The target is UPF0102 protein GCM10007876_37230 from Litoribrevibacter, or possibly one domain of it. Its site combines a helical surface rich in basic side chains with a short strand and neighbouring loops. Structures and outcomes here are all computed, and none has been measured in an experiment.

Target sequence: MKQHPRTLKSTKAIGDQFEAYAKNFLIKQGIKLLSSNFYAKSGEIDLIGKDGDILIFFEVRARSNIKHGRPEETVTPKKQMRIRRTASKFLQTNSKYQNTLCRFDVISIIYTDKDQTINWIKNAF

Starting minibinder, 73 residues: MNEERIRQLKKVISKLMSEIAQAAKRSGDEEEAEDIRELARTFLRNASGTEDIEVLKQIIRQYARILEDLRRQ

Predicted starting complex, target first:
Amino acid sequence: MKQHPRTLKSTKAIGDQFEAYAKNFLIKQGIKLLSSNFYAKSGEIDLIGKDGDILIFFEVRARSNIKHGRPEETVTPKKQMRIRRTASKFLQTNSKYQNTLCRFDVISIIYTDKDQTINWIKNAF
Amino acid sequence: MNEERIRQLKKVISKLMSEIAQAAKRSGDEEEAEDIRELARTFLRNASGTEDIEVLKQIIRQYARILEDLRRQ
């Protein structure tokens, strides 16, 4: 994978970049991606994919290892509920998945100017 | 033995589904309640069609987390 150039970027641009990295990582792991940035009134889901017969809703979180302070916190209960509601909307509008087991995973990315580490946390919530 | 454990897990799932429905109704947010009920129904249909103990345990975990979150609101 070609390294991306590092410049002074906004936090939003960095987040979008790492959502793309998570997507490529998951494809390499054999995940069939179904949707990126699925939006509903209840919220947004970063990535939706399938691993065999299991539908997976992914939350992507990126944290700079350059920044001092605490590790990136887990997904809050409030955000977990928003993601669950949004997943429900996805299932309601995509009837072919109504009988599909689903789960909620986190892709945690820790990065520096030179490197990144991806940690796939299955069944995060 | 595995058959009895599978039956017990499915019984727990049914009980948890009822508790989720009750907790969602009490939340006062009808859109949230409907969304959560529909999600839980998806899990229930999957539980009815499987005898995989690990899948059943995962569904119980999901229901327990949903219920915990609903009760904390």

The binder faces the site with its second and third helices. Each mutant is made from, and compared with, the reference, meaning the best design so far. Mutations always refer to binder residues.

The first mutation is p.Glu31Leu, in the second helix, where the glutamate forms salt bridges with target Lys41 and Arg85. Predicted binding is much weaker, and the starting design remains the reference. The mutant cannot be placed reliably on the target. Leucine probably suits this spot poorly because it offers the basic side chains no compensating charge.

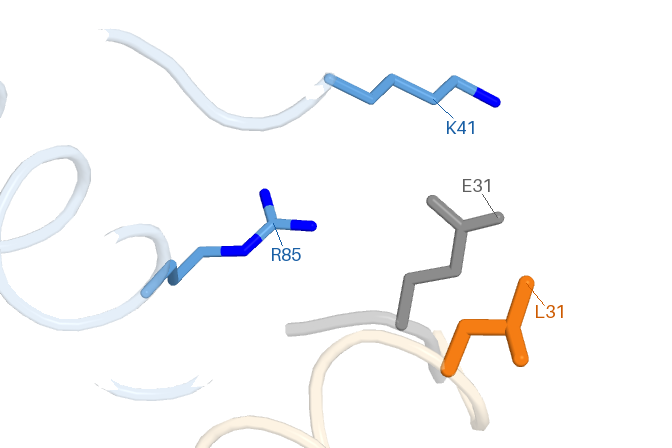
The p.Glu31Leu mutant overlaid on the reference pose near Lys41 and Arg85, with the old side chain gray, the new one orange and target residues blue. The close-ups each come from a single predicted structure, whose polar contacts are dashed; the text goes by what most predictions agree on, which may be fewer bonds.

In the third helix, p.Ile59Glu replaces a residue that only grazes target Leu101. This mutant underperforms badly in silico and is dropped. The binder adopts a different pose, with Glu59 just brushing target Gln80, Ala124 and Phe125. A charge at this nonpolar position may disturb either the approach to the target or the binder's own packing.

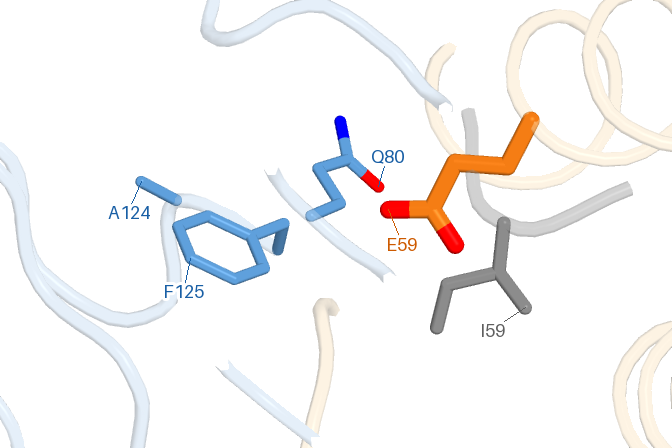
The p.Ile59Glu site with target Gln80, Ala124 and Phe125, the reference binder overlaid on the mutant's pose.

Binder Arg45, in the second helix, hydrogen-bonds to target Asn99 and the backbone of Gln98. With p.Arg45Glu, predicted affinity decreases sharply, so arginine stays. No dependable pose emerges. Glutamate is shorter and cannot donate hydrogen bonds, which plausibly leaves this target loop without its partner.

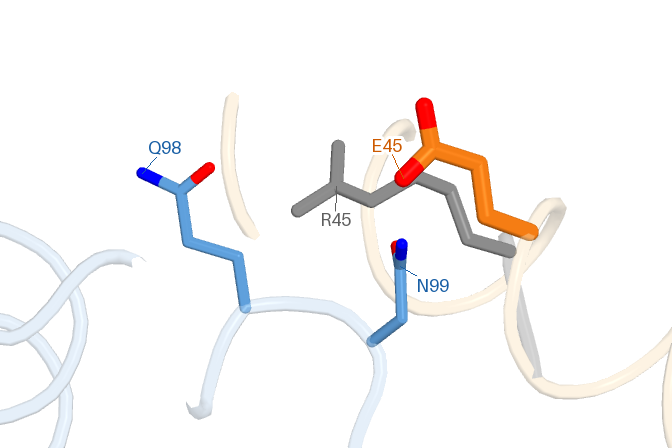
The p.Arg45Glu mutant overlaid on the reference pose beside target Gln98 and Asn99.

At the same position, p.Arg45Ala trims the side chain that reaches target Gln98 and Asn99 to a methyl group. The mutant falls far below the reference in silico and is discarded. Its placement is again uncertain. Since alanine adds no charge, losing arginine's reach and hydrogen bonding seems enough to account for both results.

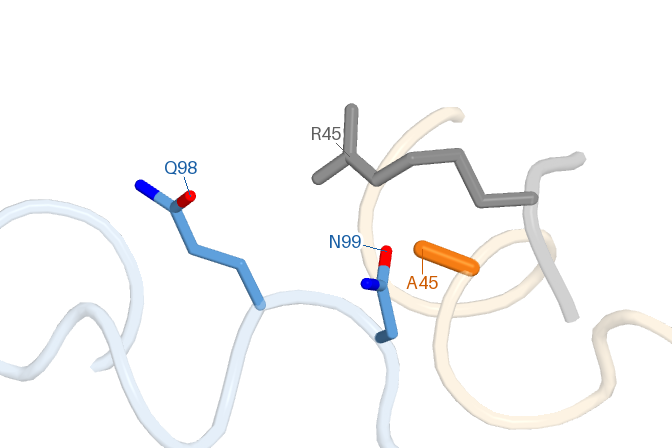
Target Gln98 and Asn99 with the p.Arg45Ala mutant superimposed on the reference pose.

The mutation p.Phe43Val changes a second-helix residue whose ring rests against target Leu101 and Cys102. Predicted binding is far weaker, and the reference is unchanged. There is no trustworthy pose to inspect. Valine is hydrophobic too, but is probably too short to fill the space beside the target strand.

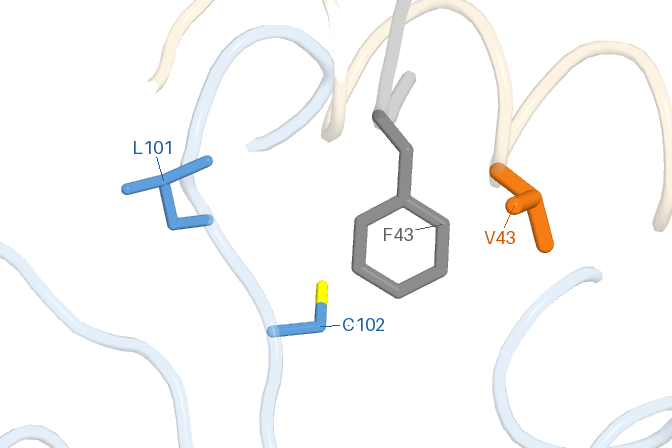
Close-up of p.Phe43Val with target Leu101 and Cys102.

Binder Gln62, in the third helix, lies in light contact with target Phe104 and Phe125. The p.Gln62Phe mutant underperforms by a wide margin in silico and is set aside. The modelled complex has no well-defined arrangement. Despite the aromatic neighbours, a rigid ring may not fit where a slender polar side chain does.

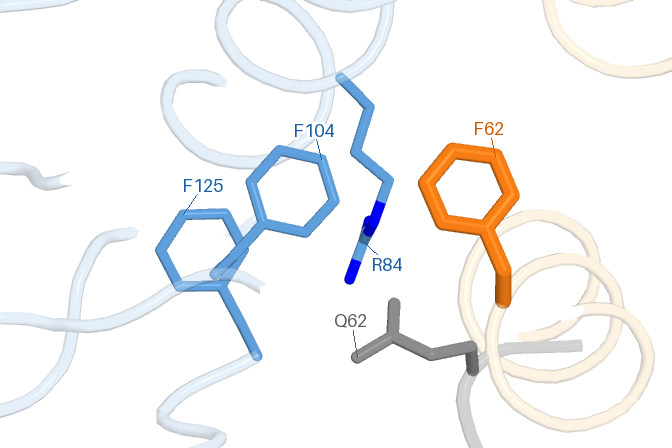
The p.Gln62Phe site among target Arg84, Phe104 and Phe125.

Next, p.Phe43Tyr adds a hydroxyl to the ring lying against target Leu101 and Cys102. Predicted affinity increases, and this mutant becomes the reference. Tyr43 keeps that packing and hydrogen-bonds to the Cys102 backbone, while binder Gln62 gains a hydrogen bond to target Arg84. The hydroxyl may help by satisfying an exposed backbone group without giving up the ring's fit.

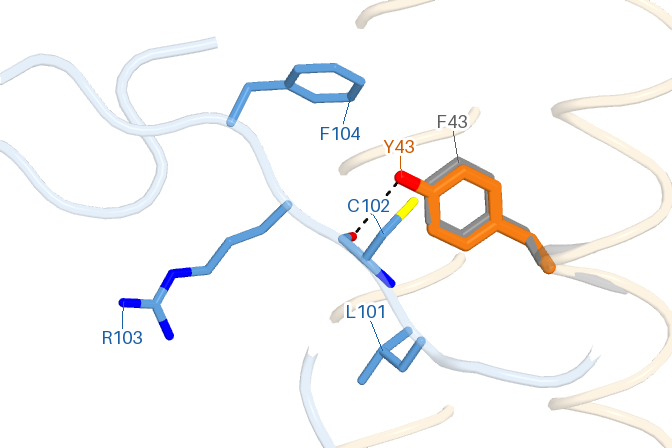
Close-up of p.Phe43Tyr beside target Leu101, Cys102, Arg103 and Phe104.

The mutation p.Arg45Tyr replaces the arginine that bonds to the target's Gln98 backbone and both bonds to and leans on Asn99. Predicted binding is much weaker, and the mutation is not kept. Tyr45 lies against Gln98 without those hydrogen bonds, and binder Thr42 loses its contact with Gln98. Bulk apparently cannot stand in for a long, flexible donor.

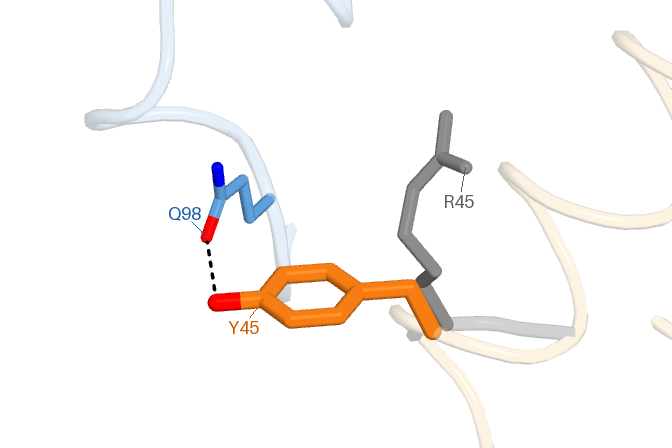
The p.Arg45Tyr site with target Gln98, the reference binder overlaid on the mutant's pose.

Binder Asp35, in the second helix, lies against target Arg85 and Lys89 and forms salt bridges with them. It also hydrogen-bonds to target Gln92 and, through backbone, to Ser88. With p.Asp35Asn, predicted affinity decreases steeply, and aspartate is retained. No reliable pose is found. The amide keeps the shape but removes the charge, perhaps with nothing to offset the loss.

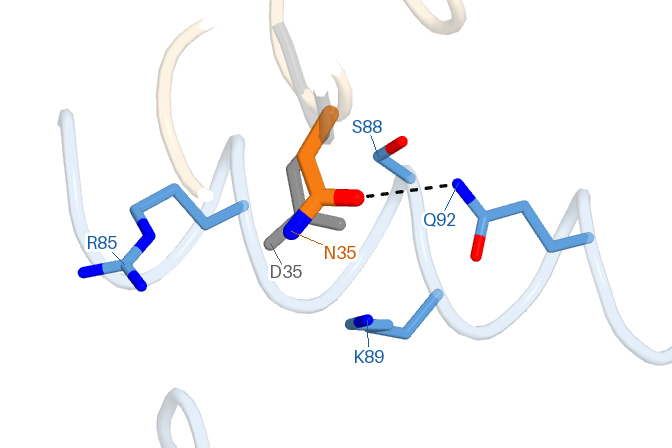
Close-up of p.Asp35Asn with target Arg85, Ser88, Lys89 and Gln92.

Further along that helix, p.Asn46Val alters a residue that hydrogen-bonds to the target's Asn99 backbone and touches Leu101. The mutant outperforms the reference in silico and replaces it, carrying Tyr43 along. Val46 nestles against target Asn99, Thr100 and Leu101. Broader nonpolar contact with this loop seems to outweigh losing both the asparagine's hydrogen bond and one from binder Arg65 to the target's Phe125 backbone.

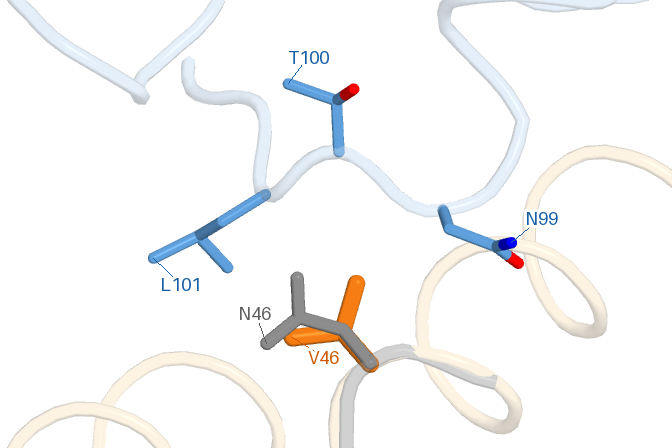
The p.Asn46Val site against target Asn99, Thr100 and Leu101.

Binder Leu39, midway along the second helix, rests on target Arg84. For p.Leu39Ile, predicted binding is weaker, so leucine stays. Ile39 contacts target Ser88, Leu91 and Phe104 instead. Binder Arg65 regains its bond to the Phe125 backbone, but Asp35 loses its bond to target Gln92. Branching nearer the backbone may shift how the helix sits, so touching more residues need not help.

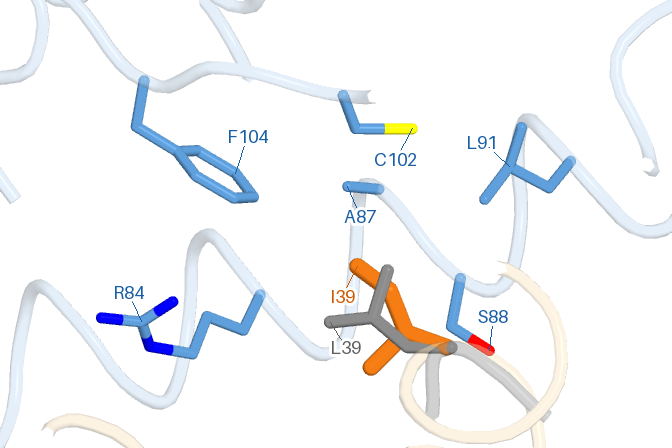
Close-up of p.Leu39Ile with target Arg84, Ala87, Ser88, Leu91, Cys102 and Phe104.

In the third helix, p.Gln58Tyr replaces a glutamine that hydrogen-bonds to target Asn123. Predicted affinity is about the same, and the reference stands. Tyr58 lies against target Leu101 and bonds to the Cys102 backbone. Either the new contacts balance the old, or this position contributes little.

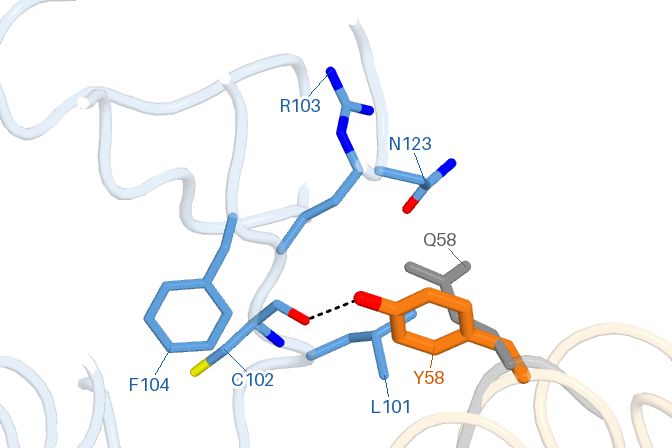
The p.Gln58Tyr site with target Leu101, Cys102, Arg103, Phe104 and Asn123.

The reversion p.Tyr43Phe removes the hydroxyl that bonds to the target's Cys102 backbone from the ring touching Leu101 and Cys102. The mutant performs comparably in silico, and Tyr43 is kept. Phe43 preserves the packing. Binder Gln62 loses its bond to target Arg84, while Arg65 gains one to the target's Phe125 backbone. With Val46 present, the hydroxyl seems to matter less, which tempers its earlier benefit.

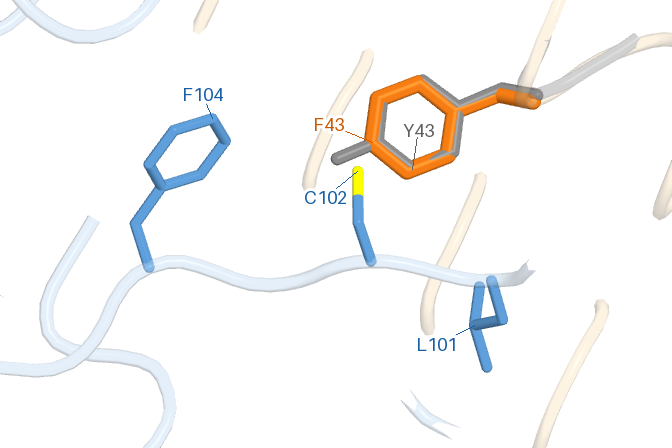
Close-up of p.Tyr43Phe with target Leu101, Cys102 and Phe104.

With p.Asp35Leu, a hydrocarbon replaces the acid that pairs with target Arg85 and Lys89 and bonds to Gln92. Predicted binding is essentially unchanged, and the mutation is not adopted. Leu35 lies against target Arg85, Ser88 and Lys89 and keeps the backbone bond to Ser88. Binder Glu32 now forms a salt bridge with Arg85, and Ile36 meets Arg84 and Arg85, though Gln62 loses its bond to Arg84. Packing and a neighbouring acid may compensate in a way that asparagine, tested before Val46 was present, does not allow.

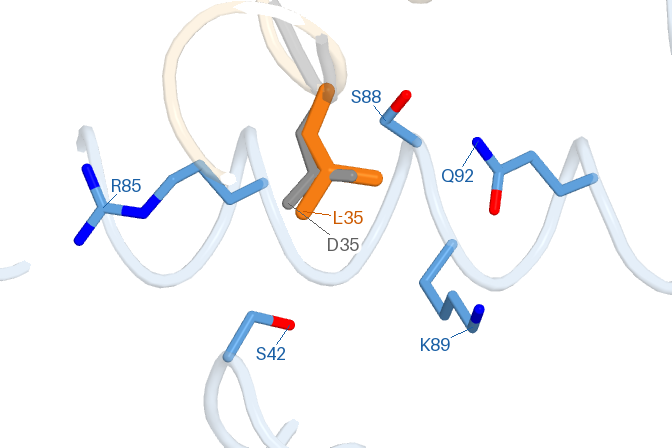
The p.Asp35Leu site with target Ser42, Arg85, Ser88, Lys89 and Gln92.

The mutation p.Tyr43Trp enlarges the ring that contacts target Leu101 and Cys102 and bonds to the latter's backbone. Predicted affinity decreases, leaving the reference in place. Trp43 keeps the packing, but the backbone bond and binder Gln62's bond to target Arg84 disappear. Phenylalanine loses these too without penalty, so tryptophan's size is the likelier cause.

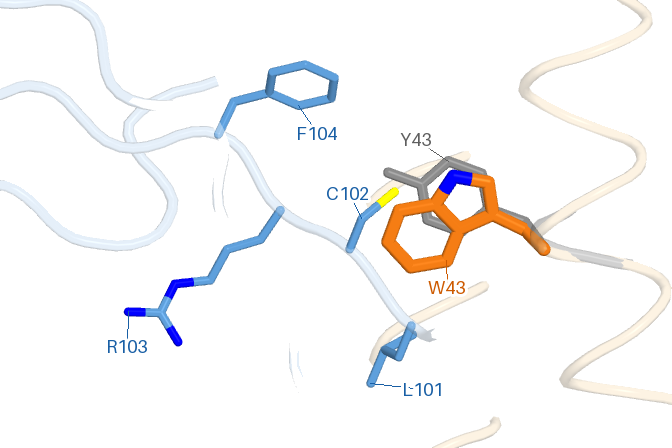
Close-up of p.Tyr43Trp beside target Leu101, Cys102, Arg103 and Phe104.

Binder Gln58, the partner of target Asn123, is shortened by p.Gln58Ser. The mutant is roughly level with the reference in silico and is not carried forward. Ser58 only skims target Leu101, and binder Arg65 bonds to the target's Phe125 backbone. With both large and small replacements tolerated, the Asn123 bond looks dispensable.

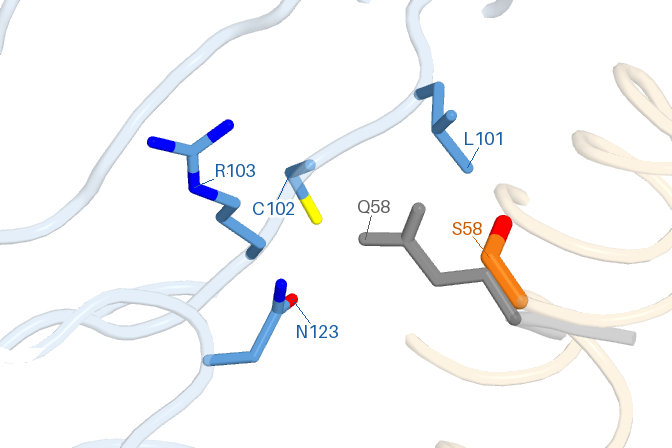
The p.Gln58Ser site with target Leu101, Cys102, Arg103 and Asn123.

In the second helix, p.Glu32Asp shortens an acid resting against target Arg85. Predicted affinity hardly moves, so Glu32 remains. Asp32 keeps the contact and forms a salt bridge with Arg85, while binder Asp35 loses its own. Binder Glu31 pairs with target Lys89, Ile36 touches Arg85, and Arg65 bonds to the Phe125 backbone. The acids appear to trade partners with little net effect.

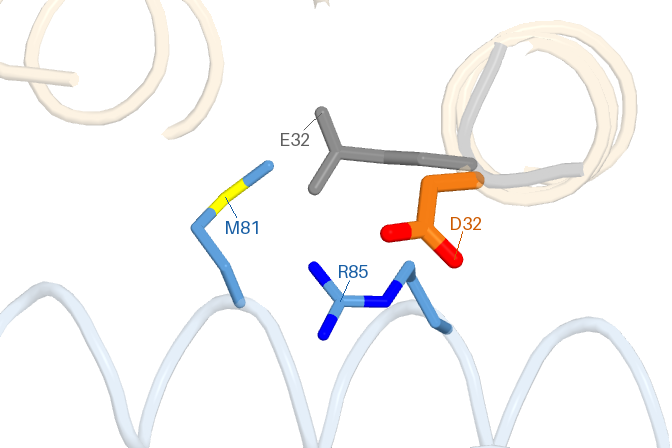
Close-up of p.Glu32Asp with target Met81 and Arg85.

Near the binder's C-terminus, p.Arg72Thr replaces a residue that leans on target Pro77. Predicted binding stays about as strong, and the reference is retained. Thr72 makes no persistent target contact, while binder Arg65 again bonds to the target's Phe125 backbone. The Pro77 contact is probably peripheral.

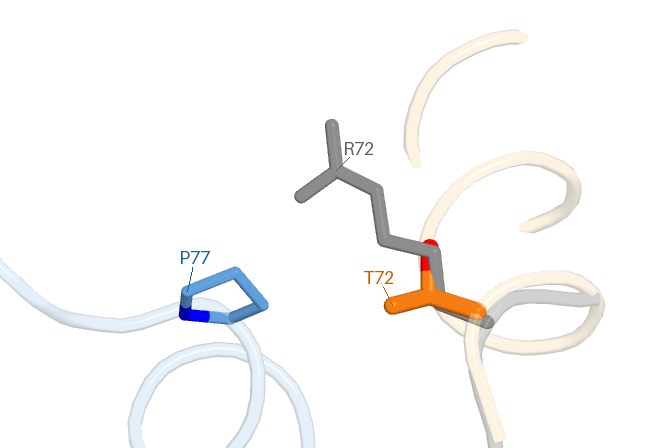
The p.Arg72Thr site near target Pro77.

The best design overall carries p.Phe43Tyr and p.Asn46Val. It far outperforms the starting design in silico, and its interface is predicted with confidence.

Final sequence: MNEERIRQLKKVISKLMSEIAQAAKRSGDEEEAEDIRELARTYLRVASGTEDIEVLKQIIRQYARILEDLRRQ

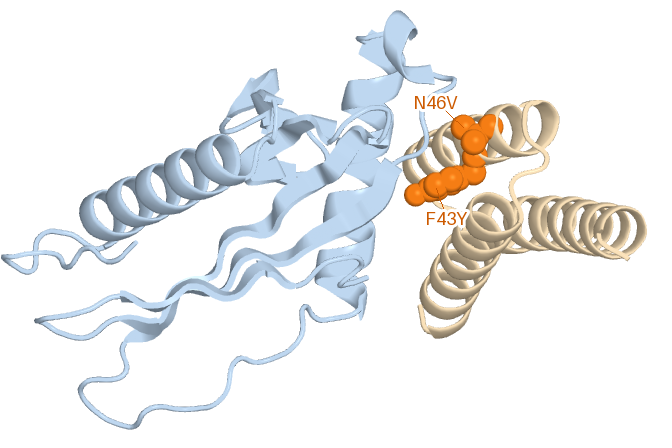
The whole final complex, with the target pale blue, the binder pale orange and side chains that differ from the start as orange spheres.

Against this target, the predictions favor a second helix fitted closely to the loop and strand from Gln98 to Cys102. Binder position 43 needs a single aromatic ring beside target Leu101 and Cys102, either tyrosine or, with Val46 present, phenylalanine. Valine seems too small there and tryptophan too large. Position 45 favors arginine for its hydrogen bonds to target Gln98 and Asn99, with glutamate, alanine and tyrosine all to be avoided. Position 46 favors compact, nonpolar valine over asparagine.

Along the target's basic surface, the predictions favor an acid at binder position 31, facing Lys41, and leucine rather than isoleucine at 39, against Arg84. Position 35 accepts aspartate for charge pairing or leucine for packing, whereas asparagine fares poorly. Either acid serves at 32.

In the binder's third helix, the predictions favor keeping nonpolar Ile59 near target Leu101 and slender, polar Gln62 near Arg84, Phe104 and Phe125, avoiding glutamate at the former and phenylalanine at the latter. Binder Ile36 and Leu70 against target Met81, Thr42 against Leu91, and Asp69 paired with Arg84 also belong to the modelled interface, but are untested. Positions 58 and 72 tolerate the changes tried and appear to leave the most freedom.